Tuning a helical minibinder against a Streptomyces hydrolase

The starting design is a 65-residue minibinder that lays two helices against L-2-amino-thiazoline-4-carboxylic acid hydrolase from Streptomyces. Nobody has measured binding here: every structure and outcome below is a computed prediction.

The target sequence: MKMTDTHPASPVGDDIPYLQFWWLHDARWYQGVLKRYGPDAANEINEEAARFMARRVGRWCARRYGIRLDDRPLEEFLPRFALIQQIMFPDDRHMRIQHTLLSDSEWETAITDIFPKRMLRAAGTTDGYRCPCMAMRSGWFEAVGVSGQDERLECELEGGQACRFRMKVTRPGVNDDGTDGAAGADR

The starting binder: MTKAEEISKLLKKQAEFLLEMYQNAKSRGSPRAERIKKKAEEAIKYYKEYGIDSPVEEMKKKLKS

Predicted structure:
Amino acid sequence: MKMTDTHPASPVGDDIPYLQFWWLHDARWYQGVLKRYGPDAANEINEEAARFMARRVGRWCARRYGIRLDDRPLEEFLPRFALIQQIMFPDDRHMRIQHTLLSDSEWETAITDIFPKRMLRAAGTTDGYRCPCMAMRSGWFEAVGVSGQDERLECELEGGQACRFRMKVTRPGVNDDGTDGAAGADR
Amino acid sequence: MTKAEEISKLLKKQAEFLLEMYQNAKSRGSPRAERIKKKAEEAIKYYKEYGIDSPVEEMKKKLKS
Repeated sequence: MKMTDTHPASPVGDDIPYLQFWWLHDARWYQGVLKRYGPDAANEINEEAARFMARRVGRWCARRYGIRLDDRPLEEFLPRFALIQQIMFPDDRHMRIQHTLLSDSEWETAITDIFPKRMLRAAGTTDGYRCPCMAMRSGWFEAVGVSGQDERLECELEGGQACRFRMKVTRPGVNDDGTDGAAGADR
Repeated sequence: MTKAEEISKLLKKQAEFLLEMYQNAKSRGSPRAERIKKKAEEAIKYYKEYGIDSPVEEMKKKLKS
């Protein structure tokens, strides 16, 4: 017997793809604005929505899981910070995320197999689309009180192999031991 | 789904995150690899203690090089 055969009175959410239902609604909102007002308006609205959602979810996660950078080492901070994304996208069919520490203040993030982007490509609706990834990341960092320089290095929708980001945090009193490699010796 | 099952899934994801970060640090020869390994060991210990149907032995194998 498949899990989808659960009793109708059972708790909602066992096998029901709630996130995919809401992504369908979200996609239709984007396309509705796109059709009527063009890609600039659609992308701006989408980024505003993504930033707002990311900030609110990030605040909830930060309170629940103690997500704060403070003077913590990145290897202590990042696993908890990643919970925000894991809660927003809880199925590895949605995306896979990897982090690589570059220094005591800097890391890269690579995201692959991004289900919403696969759906956009399959539907042929990527023309003019701007990924709200930087807006979403901005909301997450704001939610946990982290400042610094966040840079998108690669975008899967622009022909990249992944969506890649580099974040360098700003915090007092933390010595940067340099990026892995020879960069510090050269000045 | 129970609260215990949800906690077990989160602990599993924490351990898996740190294991992957360790493998990346180790393969790059990063001086941070040992600090990451220590955090991964802590995460695996918590998962063993509180997790349900834990693949702890597989995780421990990934820590060894």

Along the binder's first helix, Leu10 meets the target's Tyr65, Lys13 rests against Gln86, and Gln14 and Leu18 lie over Pro79. Phe17 sits among the target's Leu78, Pro79, Ala82 and His99. From the second helix, Arg32 and Ile36 reach the target strand bearing Leu101, while Arg35 and Lys39 face the acidic Glu75 and Glu76. At each step, a script makes one or more replacements in the parent sequence, meaning the best design so far.

Step 1 scores the I36A variant, and the predicted verdict is detrimental. In the parent, the binder's Ile36 leans on the target's Leu101, one hydrophobic side chain against another. Alanine offers only a methyl group and probably cannot reach as far. The variant has no reliable placement on the target, so that explanation is an inference from the parent's structure.

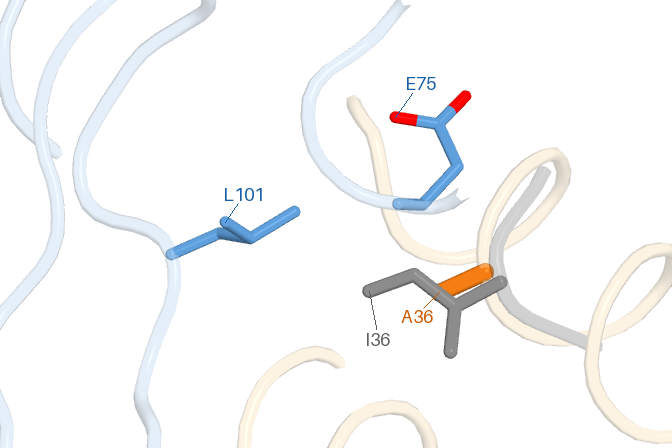
I36A laid onto the parent's pose near the target's Glu75 and Leu101, with the old side chain gray, the new one orange and target residues blue. Only one of the repeated predictions is pictured each time, with dashes for its possible hydrogen bonds; some don't hold up in repeat predictions, and the text doesn't count them.

Step 2 combines L18M, E20Q, R32K and R35F, and is likely a setback. The binder's Arg35 forms salt bridges with the target's Glu75 and Asp104, which phenylalanine cannot do. The milder replacements alter Leu18 over the target's Pro79, Glu20 at its hydrogen bond to Gln98, and Arg32 along the strand. No convincing complex emerges, and the blame cannot be divided.

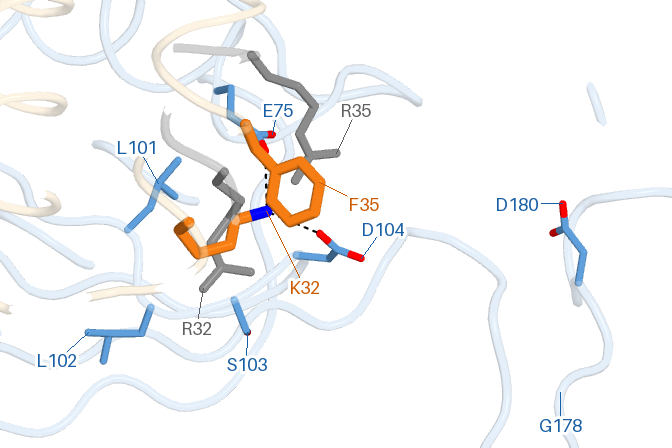
R32K and R35F, with the target's Glu75 and its stretch from Leu101 to Asp104.

The predicted consequence of Q14W, N24S, R32Y and I36W in step 3 is weakened binding. Asn24 only grazes the target, but the other replacements put large rings at established contacts. Tryptophan displaces the Gln14 amide that hydrogen bonds to the backbone of the target's Pro79, and two more aromatics arrive beside its Leu101. Crowding is plausible, though the pose is too uncertain to show it.

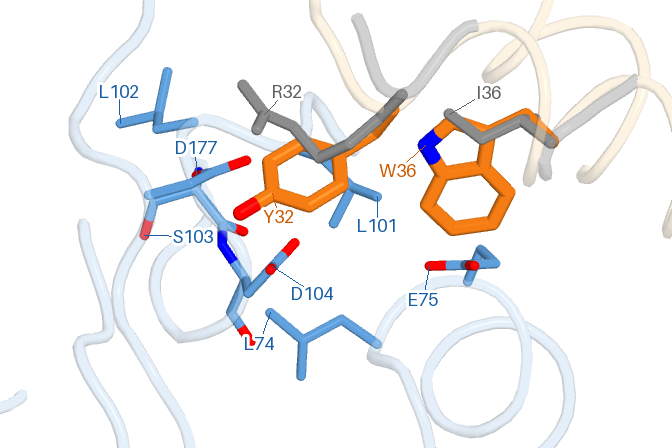
R32Y and I36W laid onto the parent's pose, near target residues including Leu74, Glu75 and Leu101.

Step 4 scores F17Y, M21Y, N24L and R32N together, and the computed verdict is unfavorable. Tyrosine at 17 brings a hydroxyl into the largely nonpolar site around the target's Pro79 and Ala82, where it may lack a partner. Meanwhile position 21, beside the target's Glu75, grows bulkier, and position 32 becomes short and polar. Without a dependable pose, any of the four could be responsible.

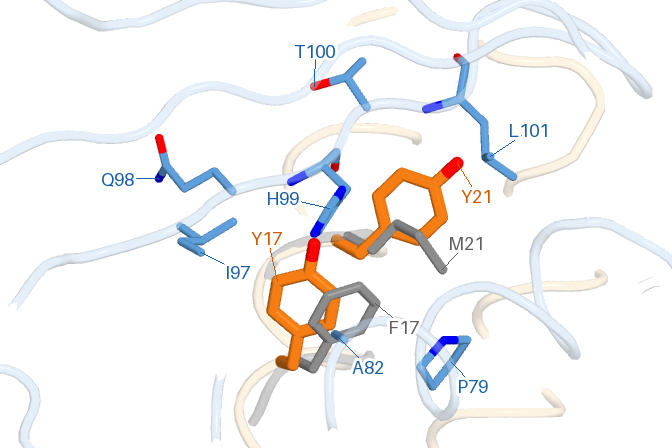
F17Y and M21Y laid onto the parent's pose, with the target's Pro79, Ala82 and Ile97 through Leu101.

Step 5, with Q14N, M21E, R35E and K37I, is probably a move backward. The binder's Met21 and Arg35 both touch the target's Glu75, so making them glutamates would set negative charges against a negative charge. Asparagine also shortens the reach of position 14, while Lys37 has no lasting contact to lose. Repulsion is a reasonable guess, but the model cannot settle on a bound arrangement.

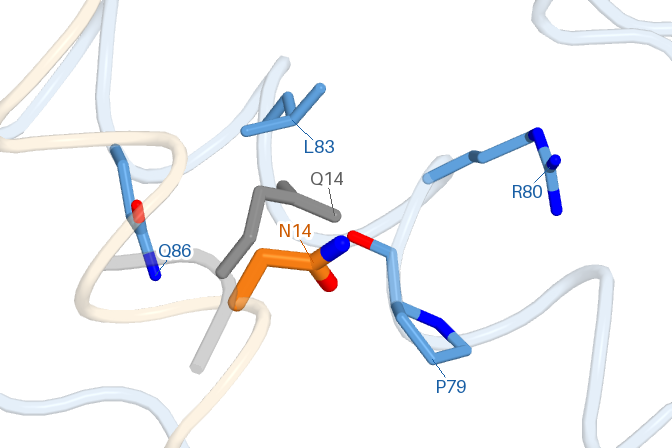
Q14N beside the target's Pro79, Arg80, Leu83 and Gln86.

In step 6, the consequence of K13P is a predicted weakening of binding. Lys13 lies against the target's Gln86 from within the first helix. Proline lacks the backbone NH that a helix needs for its hydrogen bonding, so it may distort this stretch as well as shorten the side chain. The variant's position on the target is left unresolved.

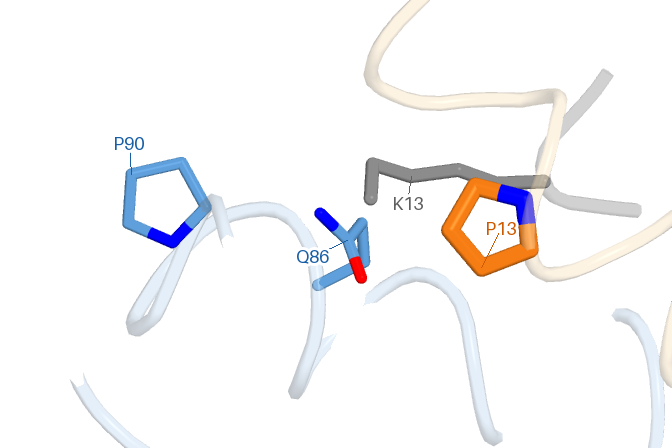
K13P with the target's Gln86 and Pro90.

Step 7 scores Q14E, L18F, S30T and I36M, which the prediction judges detrimental. Glutamate keeps the shape of Gln14 but cannot ordinarily donate a hydrogen bond to the carbonyl of the target's Pro79. Positions 18 and 36 stay hydrophobic while changing shape, and Ser30 sits in a loop with no steady hold on the target. No trustworthy pose is available to separate these effects.

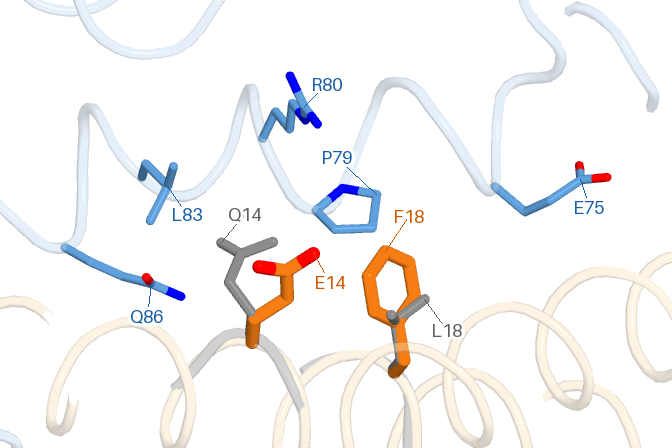
Q14E and L18F laid onto the parent's pose, near the target's Glu75, Pro79, Arg80, Leu83 and Gln86.

Step 8 brings F17L, M21L, R28N and R32Y, and is likely a setback. Leucine at 17 has less surface than phenylalanine to spread between the target's Leu78 and His99, and asparagine at 28 may fall short of its Thr100. Met21 and Arg32 change at the same time, and the docking is again uncertain, so this says little about any single position.

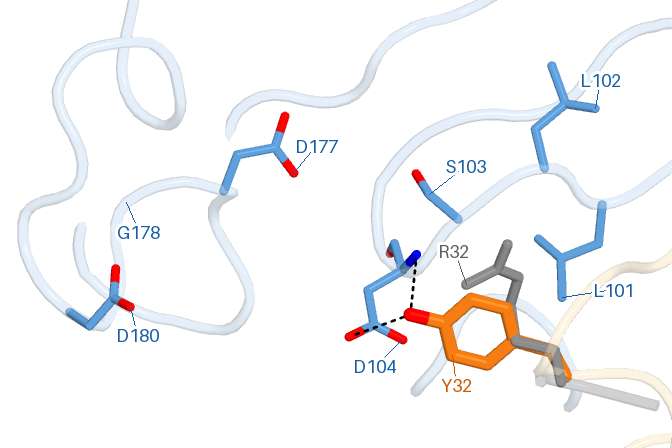
R32Y beside target residues including Leu101, Leu102, Ser103 and Asp104.

The expected consequence of I36V in step 9 is weaker binding. Valine keeps isoleucine's branching and is just one carbon smaller, yet the model no longer places the binder with confidence. Together with I36A, this suggests that position 36 needs its full length to meet the target's Leu101.

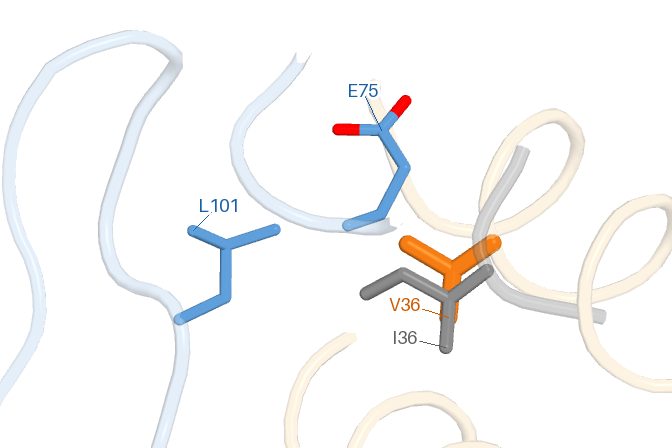
I36V near the target's Glu75 and Leu101.

Step 10 scores the K13F variant, and the predicted verdict is strongly beneficial. Where lysine touches only the target's Gln86, phenylalanine keeps that contact and extends over Ala82 and Leu83. A flat, nonpolar ring probably covers this hydrophobic helix surface better than a flexible, charged chain can. Elsewhere, the binder's Glu6 gains a hydrogen bond to the target's Tyr65, and Met21 reaches its Leu101. This variant becomes the parent sequence.

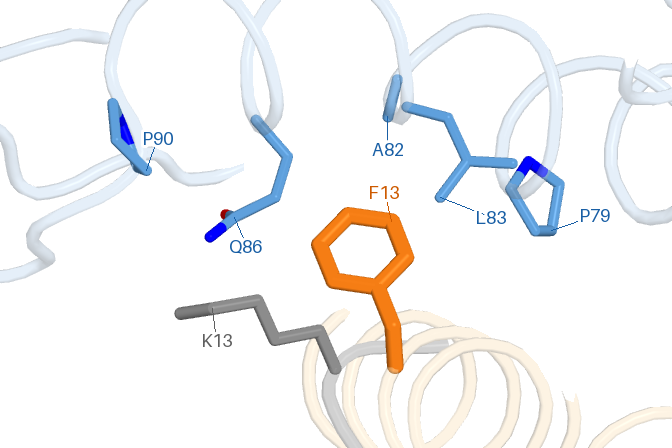
K13F with the target's Pro79, Ala82, Leu83, Gln86 and Pro90.

Q14H, in step 11, is likely a major setback. Gln14 rests on the target's Pro79 and hydrogen bonds to its backbone, whereas histidine only brushes Pro79 and Arg80. The shorter, stiffer side chain apparently cannot put a donor in the same place. New contacts from the binder's Met21 to the target's Leu78, and from Arg32 to Asp104, do not make up the difference.

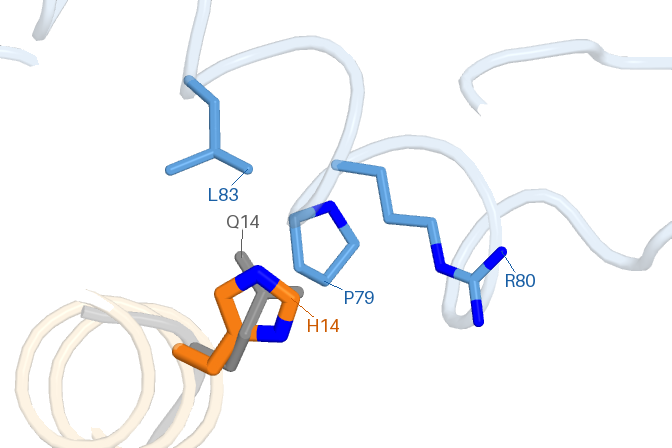
Q14H beside the target's Pro79, Arg80 and Leu83.

The modelled consequence of F17E, L18F, R32I and I36V in step 12 is much weaker binding. Glutamate at 17 keeps the target's Pro79 and Ala82 but loses Leu78 and His99, and it puts a charge on a nonpolar patch. Phe18 loses Leu18's contact with Glu75, Ile32 gives up the hydrogen bond to Leu102, and Val36 hardly reaches Leu101. The binder's Glu20 gains polar links to the target's Arg96 and Gln98, but hydrogen bonds from Glu6 and Asn24 disappear. The damage may well be shared among the replacements.

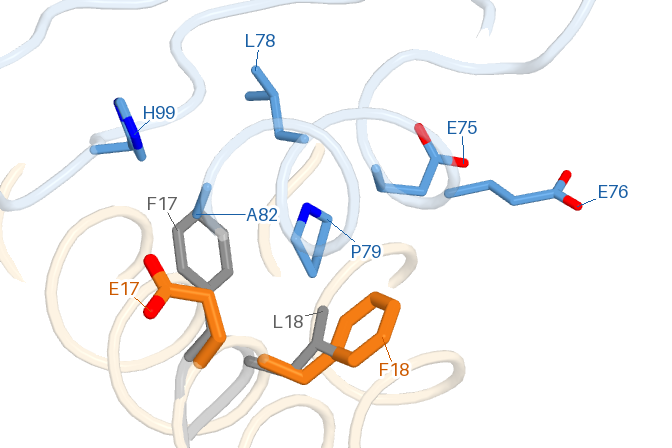
F17E and L18F with the target's Glu75, Glu76, Leu78, Pro79, Ala82 and His99.

Step 13 scores L10I, F17W, R28W and I36L, and the computed verdict is severely detrimental. In the parent, Leu10 touches the target's Leu83 and Arg28 its Thr100. Tryptophan may be too large for the site Phe17 occupies, and the leucine and isoleucine swaps move branch points at two hydrophobic contacts. These remain guesses, since no credible pose results.

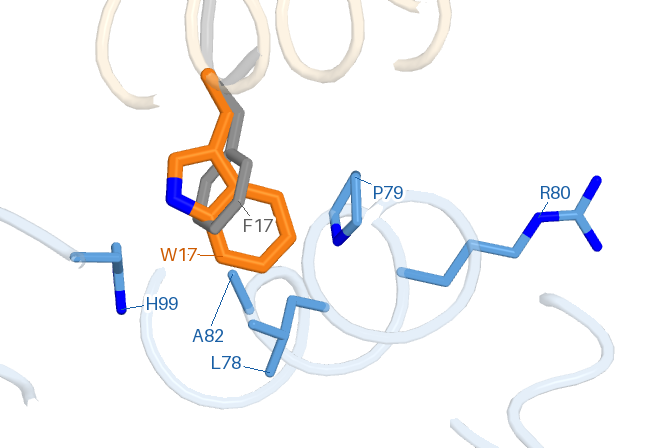
F17W laid onto the parent's pose, among the target's Leu78, Pro79, Arg80, Ala82 and His99.

R35P, in step 14, is probably a large loss. Proline still touches the target's Glu75, but the salt bridges to Glu75 and Asp104 are gone. The binder's Arg32 picks up a bridge to Glu75 without rescuing the design, while Leu18 loses that residue and Asn24 loses its hydrogen bond to Thr100. Both the missing charge and proline's strain on the second helix could contribute.

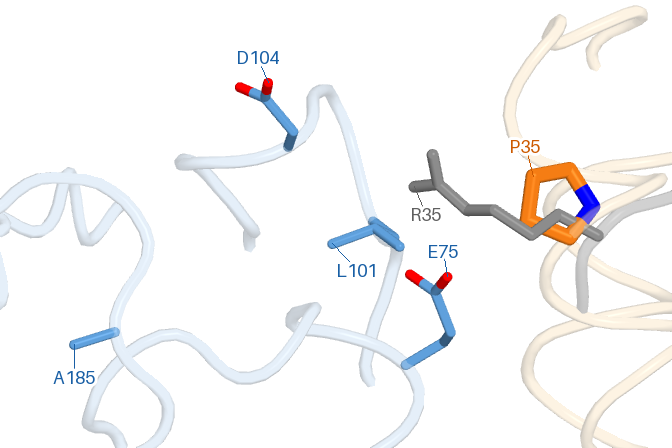
R35P with the target's Glu75, Leu101, Asp104 and Ala185.

The predicted consequence of M21L, R32L, K39R and Y46V in step 15 is strengthened binding. Leu21 keeps the target's Glu75 and His99 and trades Leu101 for Thr100. Leu32 stays against Leu101 and Ser103, a reasonable setting for a nonpolar chain, though the hydrogen bond to Leu102 goes. Arg39 preserves lysine's salt bridge to Glu76, position 46 remains off the interface, and Asn24 loses its bond to Thr100. The contacts do not clearly explain the gain, and no single replacement can claim it. All four are carried forward.

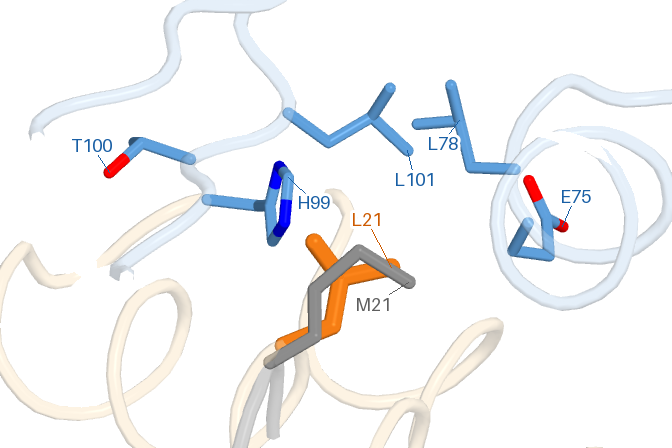
M21L with the target's Glu75, Leu78, His99, Thr100 and Leu101.

The best design overall therefore carries K13F, M21L, R32L, K39R and Y46V. It is predicted to be far better than the start, with a confidently modelled interface.

Its sequence: MTKAEEISKLLKFQAEFLLELYQNAKSRGSPLAERIKKRAEEAIKVYKEYGIDSPVEEMKKKLKS

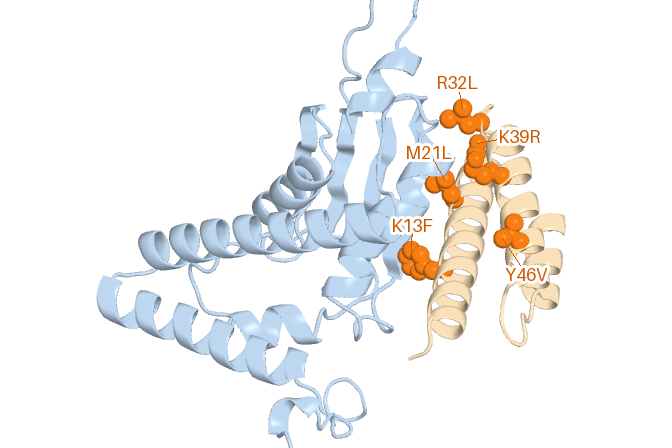
The final complex, with the target pale blue, the binder pale orange and side chains that differ from the start as orange spheres.

For this target, the predictions favor nonpolar cover over the helix running from Leu78 to Gln86. The clearest gain is phenylalanine at binder position 13, spanning the target's Ala82 and Leu83. Leu10, Phe17 and Leu18 complete that surface, although their alternatives were tried only in combinations. Position 14 does best as glutamine, with its hydrogen bond to the backbone of the target's Pro79.

Along the target's strand, the predictions favor a full-length isoleucine at binder position 36 against Leu101, and they accept leucines at 21 and 32. The acidic patch of Glu75, Glu76 and Asp104 is best met by positive charge, supplied by the binder's Arg35 and Arg39. They argue against shrinking position 36, putting histidine at 14 or placing proline in either contact helix and, more tentatively, against acidic side chains at 17 or facing the target's Glu75.